How can a helical minibinder cover a site that mixes greasy side chains with charges and exposed backbone? Burying hydrocarbon pays, but polar groups stripped of water need new partners. This is the problem posed by the target, a DUF4878 domain-containing protein from Umezawaea.

Target: MAAIVVVVVTMTGGSAKSTADDFATELNKGKDANVSTLQSLTCKKDQAKVSEIKVNDPGSQGDEFKDVKTTFSVGEVVETGDTATAKLSLKVENVPEKYKDFVKDNSVTMKLAKEDGDWKICDTF

Starting binder: GEEVEEILRKAKRYLRIIRKLKKTQSKIYQLYFQMFENMIEELLEKAEKAKDEKEKEKYAEMLFDVQFLFQSIFVNDIIKKYEKEV

In silico complex, binder last:
Amino acid sequence: MAAIVVVVVTMTGGSAKSTADDFATELNKGKDANVSTLQSLTCKKDQAKVSEIKVNDPGSQGDEFKDVKTTFSVGEVVETGDTATAKLSLKVENVPEKYKDFVKDNSVTMKLAKEDGDWKICDTF
Amino acid sequence: GEEVEEILRKAKRYLRIIRKLKKTQSKIYQLYFQMFENMIEELLEKAEKAKDEKEKEKYAEMLFDVQFLFQSIFVNDIIKKYEKEV
Repeated sequence: MAAIVVVVVTMTGGSAKSTADDFATELNKGKDANVSTLQSLTCKKDQAKVSEIKVNDPGSQGDEFKDVKTTFSVGEVVETGDTATAKLSLKVENVPEKYKDFVKDNSVTMKLAKEDGDWKICDTF
Repeated sequence: GEEVEEILRKAKRYLRIIRKLKKTQSKIYQLYFQMFENMIEELLEKAEKAKDEKEKEKYAEMLFDVQFLFQSIFVNDIIKKYEKEV
């Protein structure tokens, strides 16, 4: 079976990076993240899984972690035809000195695909 | 002391839960779970290799705070679900 890879030139508002950035921006709202917004950035088959994401804001804990901030950010994005990968990193800021040696940078790879002409997070959940 | 040993036992239990969660949860949660697994593993190792009780209590106190932070970031229902399976 022959596979045809269609290279699509993406423009403003239609790039895999734009979808990944919007997803991370919404995740960074923590408990205030809008589930419908996250679902709109996610392929249909995975939309139910996205509704299960719940993350509280670490800064609401008080005590020595009161200033700790976690932030999702998007790194390298590689488009190949109608699929893409995007590096998603979790950054932890304002870590108290006694914990700094125990907090390490971490990242995962998100997968994206075009669905009905739009880039969607897919096969990542 | 006895309170310290209880904290260490809980840390070992949390490692088992986190490792199970890593296998069954989305990649978004994997970022948090990997971070906490590393922190708990390293702190537990330092507590177990501590030269004296004061150093052991230091790392146990840090473990207690890290576990509390982990629970506060994630909805307790997710953690409680896997606690029943362990």

Every structure and every effect of a sequence change here is computed, not measured. Each trial makes replacements in the template, the best binder so far.

## Trial 1

Problem: With M35L in helix 2, is the predicted binding stronger or weaker?

Solution: Stronger. Met35 only grazes the target's Val92, Val103 and Asn106, whereas leucine settles against both valines, probably fitting them more snugly. M35L enters the template.

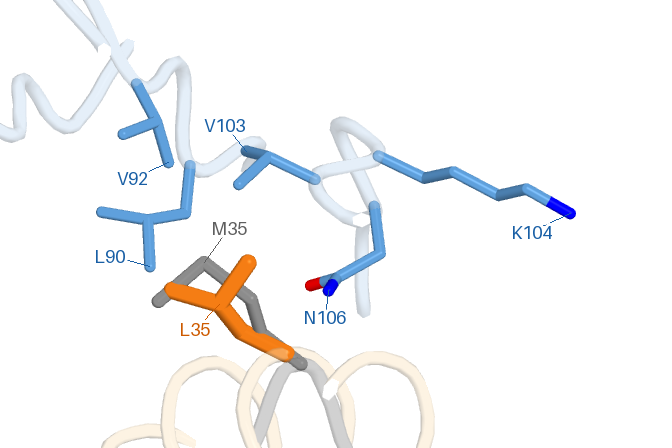
M35L near the target's Val92, Val103 and Asn106, with the old side chain gray, the new orange and target residues blue. Throughout, dashed lines are the polar contacts of just the one model drawn; the text counts only contacts that most of the models share.

## Trial 2

Problem: Do the predictions prefer I73V, in helix 3, to the template?

Solution: No, they are about level, so the template stays. Valine still meets the target's Pro58 and bonds to Asn56 through its own backbone, suggesting that isoleucine's extra carbon is dispensable.

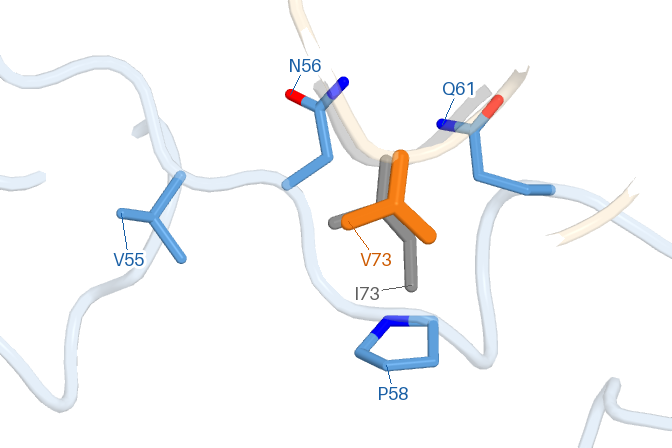
I73V beside the target's Asn56 and Pro58.

## Trial 3

Problem: Is Y32M with M62K expected to enhance or reduce affinity?

Solution: To reduce it greatly. No reliable pose emerges. In the template, Tyr32 lies against the target's Val55, Thr70, Phe72 and Leu90 and hydrogen-bonds to Thr70, while Met62 covers the target's Lys98, Tyr99 and Phe102. Disturbing either patch could be responsible.

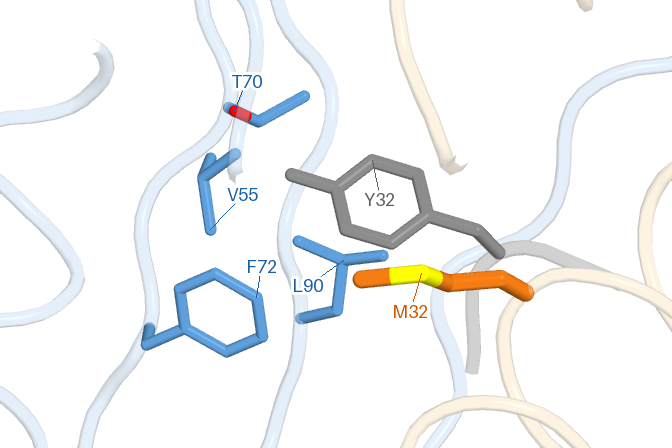
Y32M by the target's Val55, Thr70, Phe72 and Leu90.

## Trial 4

Problem: In modelled binding, is S72G an improvement or a regression?

Solution: Neither, and it is dropped. Ser72 hydrogen-bonds to the target's Asn56 and Gln61, which glycine merely brushes. The binder's Phe68 now reaches Gln61, perhaps compensating.

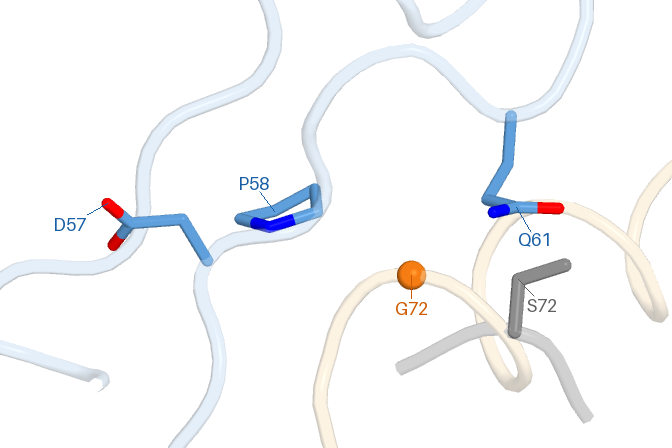
S72G near the target's Pro58 and Gln61, with the old binder laid onto the new pose.

## Trial 5

Problem: Would N38D make the computed binding worse or better?

Solution: About the same, so Asn38 stays. Aspartate lacks the donor for asparagine's hydrogen bond to the target's Phe102 backbone, but still rests against Lys104. That bond seems inessential.

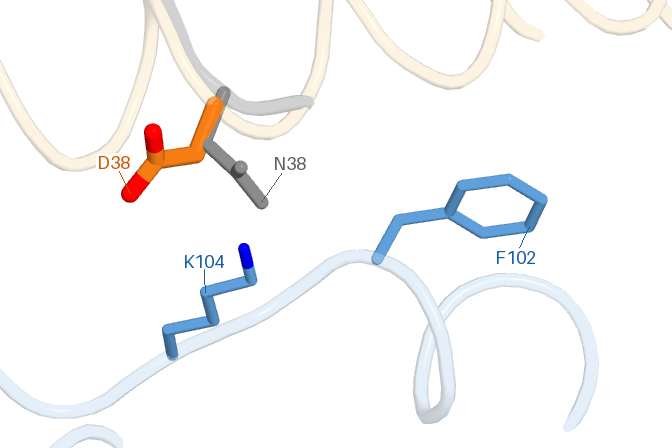
N38D beside the target's Phe102 and Lys104.

## Trial 6

Problem: Do L31S, E42D, V66Y and L69I give a stronger or weaker predicted binder?

Solution: Far weaker, with no dependable pose. Leu31 normally nestles among the target's Phe72, Leu88, Leu90 and Val108. Small, polar serine would fill that greasy site poorly, though the other replacements may contribute.

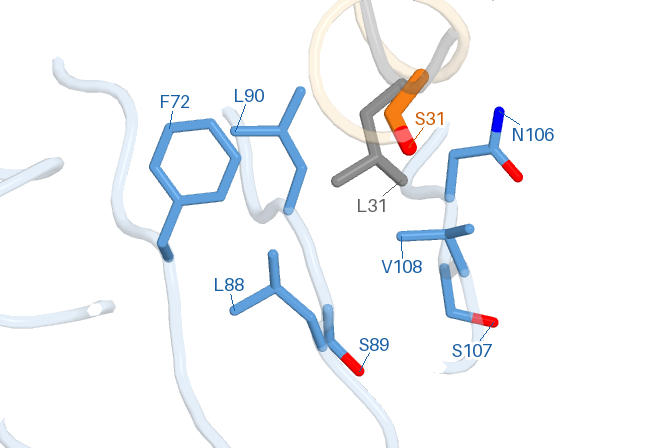
L31S by the target's Phe72, Leu88, Leu90 and Val108.

## Trial 7

Problem: Is Y32I with D65K computed to engage the target better than the template does?

Solution: No, worse. Ile32 just skims the target's Leu90, giving up tyrosine's broad packing and hydrogen bond. Lys65 forms a salt bridge with the target's Glu64 but approaches its like-charged Lys98. The missing ring is a plausible cause, though not an isolated one.

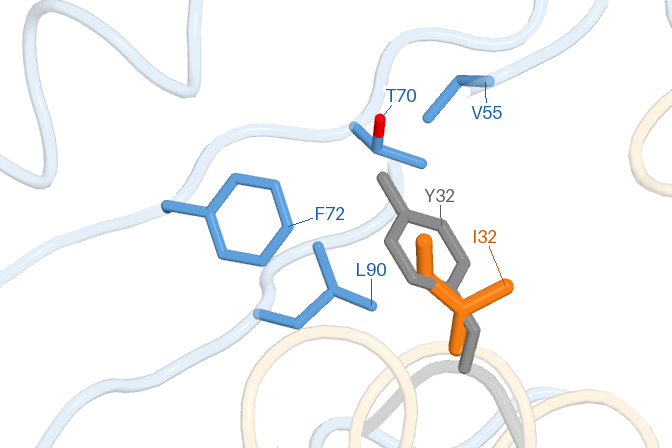
Y32I near the target's Thr70, Phe72 and Leu90.

## Trial 8

Problem: Should L31F, E42L, L69M and I73K raise or lower predicted affinity?

Solution: They lower it sharply. Phe31 loses contact with the target's Leu88, Leu42 cannot keep the salt bridge to Lys104, and Lys73 leaves Asn56 and Pro58. Met69 retains the target's Phe65. The binder's Tyr32 also loses its hydrogen bond, so a bulky neighbor may be shifting the helix.

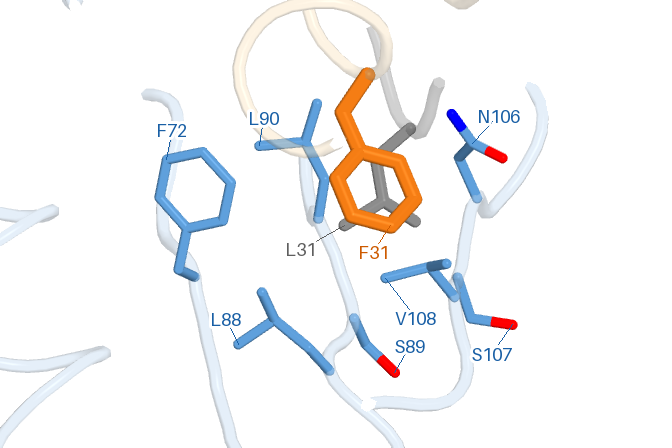
L31F among the target's Phe72, Leu88, Leu90 and Val108.

## Trial 9

Problem: Is Q25K with E42G a predicted improvement or a regression?

Solution: An improvement, and both join the template. Loop position 25 makes no lasting contact either way. Gly42 gives up the salt bridge to the target's Lys104 and most contact with Phe102, while the binder's Leu43 gains the target's Tyr99. These contacts do not readily explain the gain.

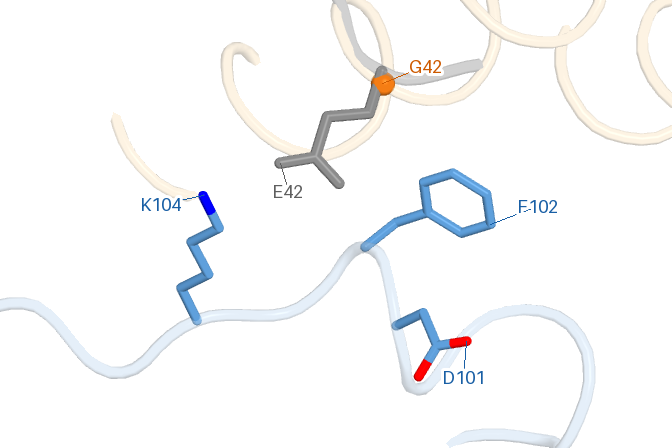
E42G near the target's Phe102 and Lys104.

## Trial 10

Problem: Would L31P, G42R, M62D and V66L make modelled binding worse or better?

Solution: Much worse. Pro31 loses the target's Phe72 and Leu88, and proline can distort a helix. Arg42 meets the target's Phe102, Asp62 pairs with Lys98 and Leu66 holds Tyr99, yet these contacts do not rescue the set.

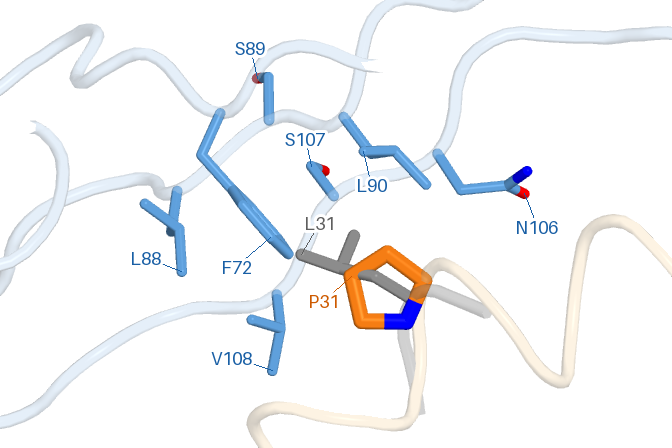
L31P near the target's Phe72, Leu88 and Leu90.

## Trial 11

Problem: With K27Y, K46I, D65T and I73S, is the expected binding stronger or weaker?

Solution: Weaker. Tyr27 reaches further, to the target's Phe23, Met110 and Phe125 among others, but loses the backbone bond to Thr124. Ser73 lets go of Pro58 and its bond to Asn56. Ile46 keeps the target's Phe102, and Thr65 meets Phe65 and Tyr99. Lost backbone bonds may outweigh the added packing.

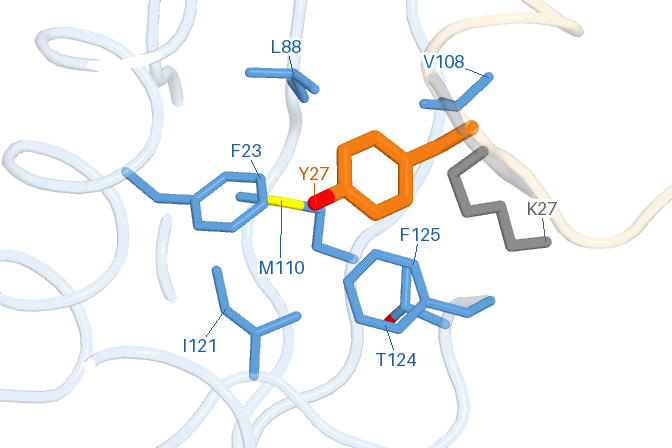
K27Y among the target's Phe23, Met110, Thr124 and Phe125.

## Trial 12

Problem: Would the predictions choose V66W over the template?

Solution: No, the template scores as the better binder. Val66 sits against the target's Tyr99, whereas tryptophan makes only glancing contact with Tyr99 and Phe65. Its large ring probably cannot settle here.

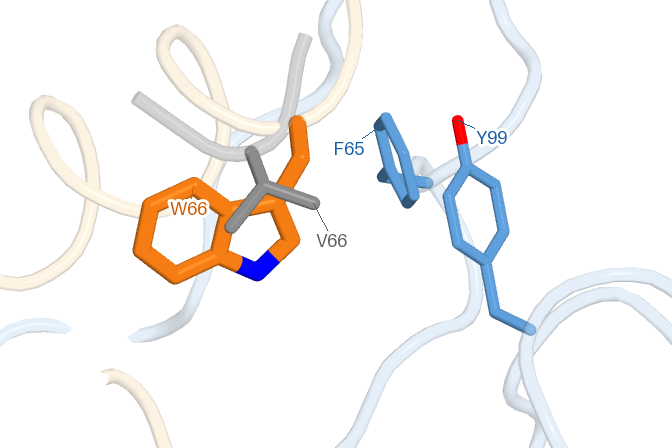
V66W beside the target's Phe65 and Tyr99.

## Trial 13

Problem: Are K25A, K27E, Y29H and Q30R expected to enhance or reduce affinity?

Solution: Neither, and none is kept. Ala25 stays clear and Arg30 marginal. Glu27 preserves the backbone bond to the target's Thr124, and His29, like tyrosine, bonds to the Glu52 backbone. Keeping these links may explain the tolerance.

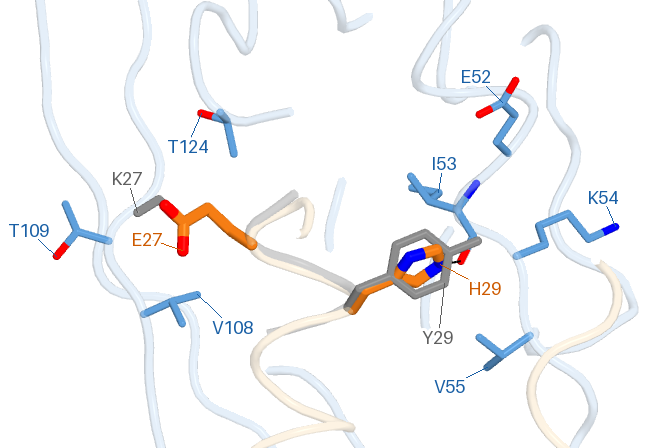
Y29H and K27E near the target's Glu52, Ile53, Val108 and Thr124.

## Trial 14

Problem: Does F74L mark progress or a setback in computed binding?

Solution: It performs on par, leaving the template unchanged. This loop position lies at the fringe: phenylalanine has no steady partner, and leucine only brushes the target's Asn56.

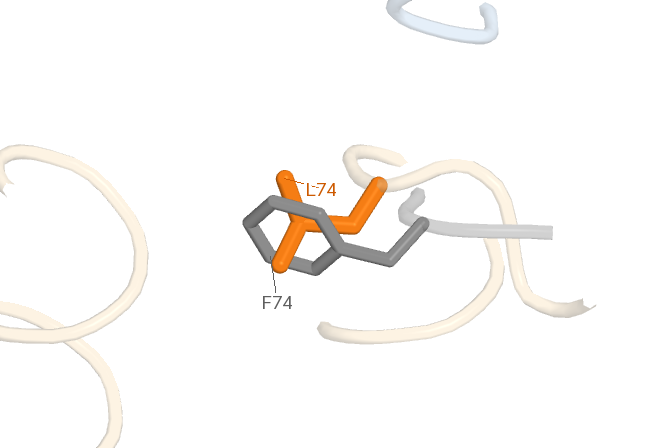
F74L, with no target residue close enough to draw.

## Trial 15

Problem: Would L35K leave the binder predicted to be worse or better?

Solution: Neither, so Leu35 remains. Lysine keeps contact with the target's Val92 and adds hydrogen bonds to Asn106 and the backbones of Leu90 and Lys104. These may offset the cost of burying a charge and the loss of the binder's Tyr32 hydrogen bond.

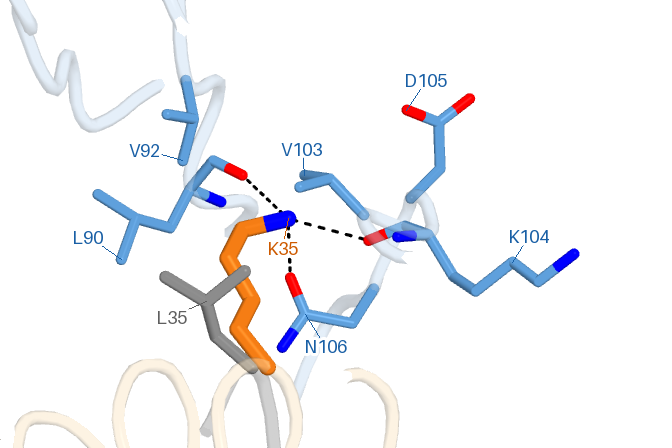
L35K among the target's Leu90, Val92, Lys104 and Asn106.

## Trial 16

Problem: Does D65Q give a stronger or weaker modelled binder?

Solution: A comparable one, which is set aside. Glutamine removes a negative charge near the target's Glu64 but makes only faint contacts. The repulsion apparently costs little.

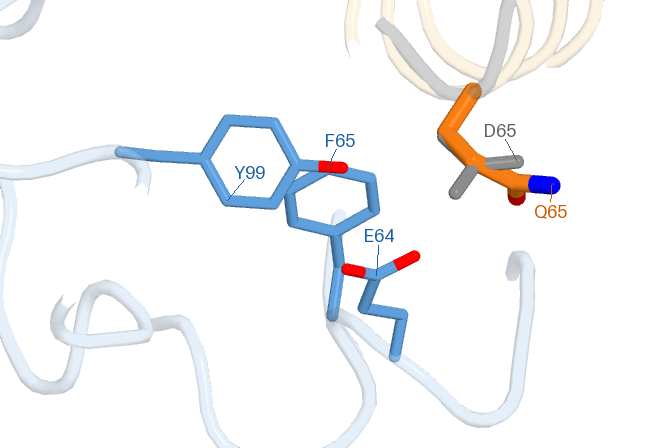
D65Q near the target's Glu64, Phe65 and Tyr99.

## Trial 17

Problem: Is the variant with L43I, Q71R, I73V and V75P predicted to outdo the template?

Solution: Yes, and all four are kept. Pro75 gains contact with the target's Lys54 and may stiffen the binder's loop. Ile43 holds the target's Tyr99 and Phe102, Val73 holds Asn56 and Pro58, and Arg71 has no steady partner. I73V alone is neutral in trial 2, so the gain probably involves the others.

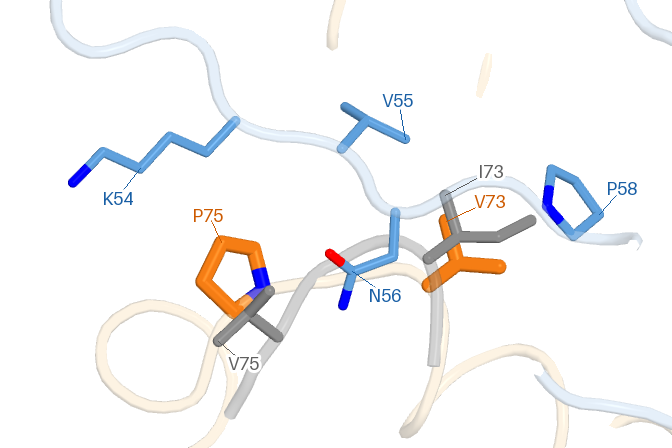
I73V and V75P beside the target's Lys54, Asn56 and Pro58.

## Trial 18

Problem: Is L8I with Y29K expected to strengthen or weaken affinity?

Solution: Neither, so the template stands. Position 8, in helix 1, stays off the interface. Lys29 keeps the target's Ile53 and the bond to the Glu52 backbone, though it loses Lys54 and Val55. An aromatic ring seems optional here.

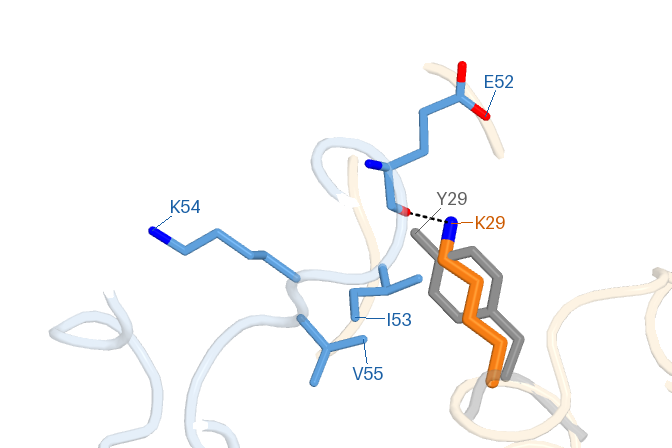
Y29K beside the target's Glu52, Ile53, Lys54 and Val55.

## What the target wants

The best design comes from trial 17. It carries Q25K, M35L, E42G, L43I, Q71R, I73V and V75P, and is predicted to bind far better than the start.

Final binder: GEEVEEILRKAKRYLRIIRKLKKTKSKIYQLYFQLFENMIEGILEKAEKAKDEKEKEKYAEMLFDVQFLFRSVFPNDIIKKYEKEV

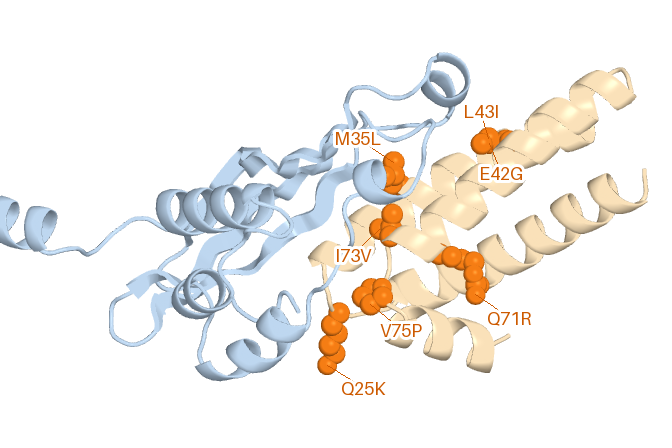
The final complex, target pale blue and binder pale orange, with side chains that differ from the start as orange spheres.

The predictions favor a hydrophobic center on helix 2: Leu31 and Tyr32 over the target's Phe72 and Leu90, with the tyrosine bonded to Thr70. Every variant altering either fares worse, though always with other replacements present. At binder position 35, leucine beats methionine, and lysine does about as well as leucine.

They also favor medium-sized hydrophobic side chains, the binder's Met39, Ile43, Met62 and Val66, around the target's Tyr99 and Phe102. At the edges, the best designs keep backbone bonds from binder positions 27 and 73 to the target's Thr124 and Asn56, with valine or isoleucine at 73 and a hydrogen-bond donor at 29.

The predictions argue against tryptophan at binder position 66 and, less certainly, against disturbing 31 or 32 or making 73 polar. Extra contacts and salt bridges alone are no guarantee of better predicted binding.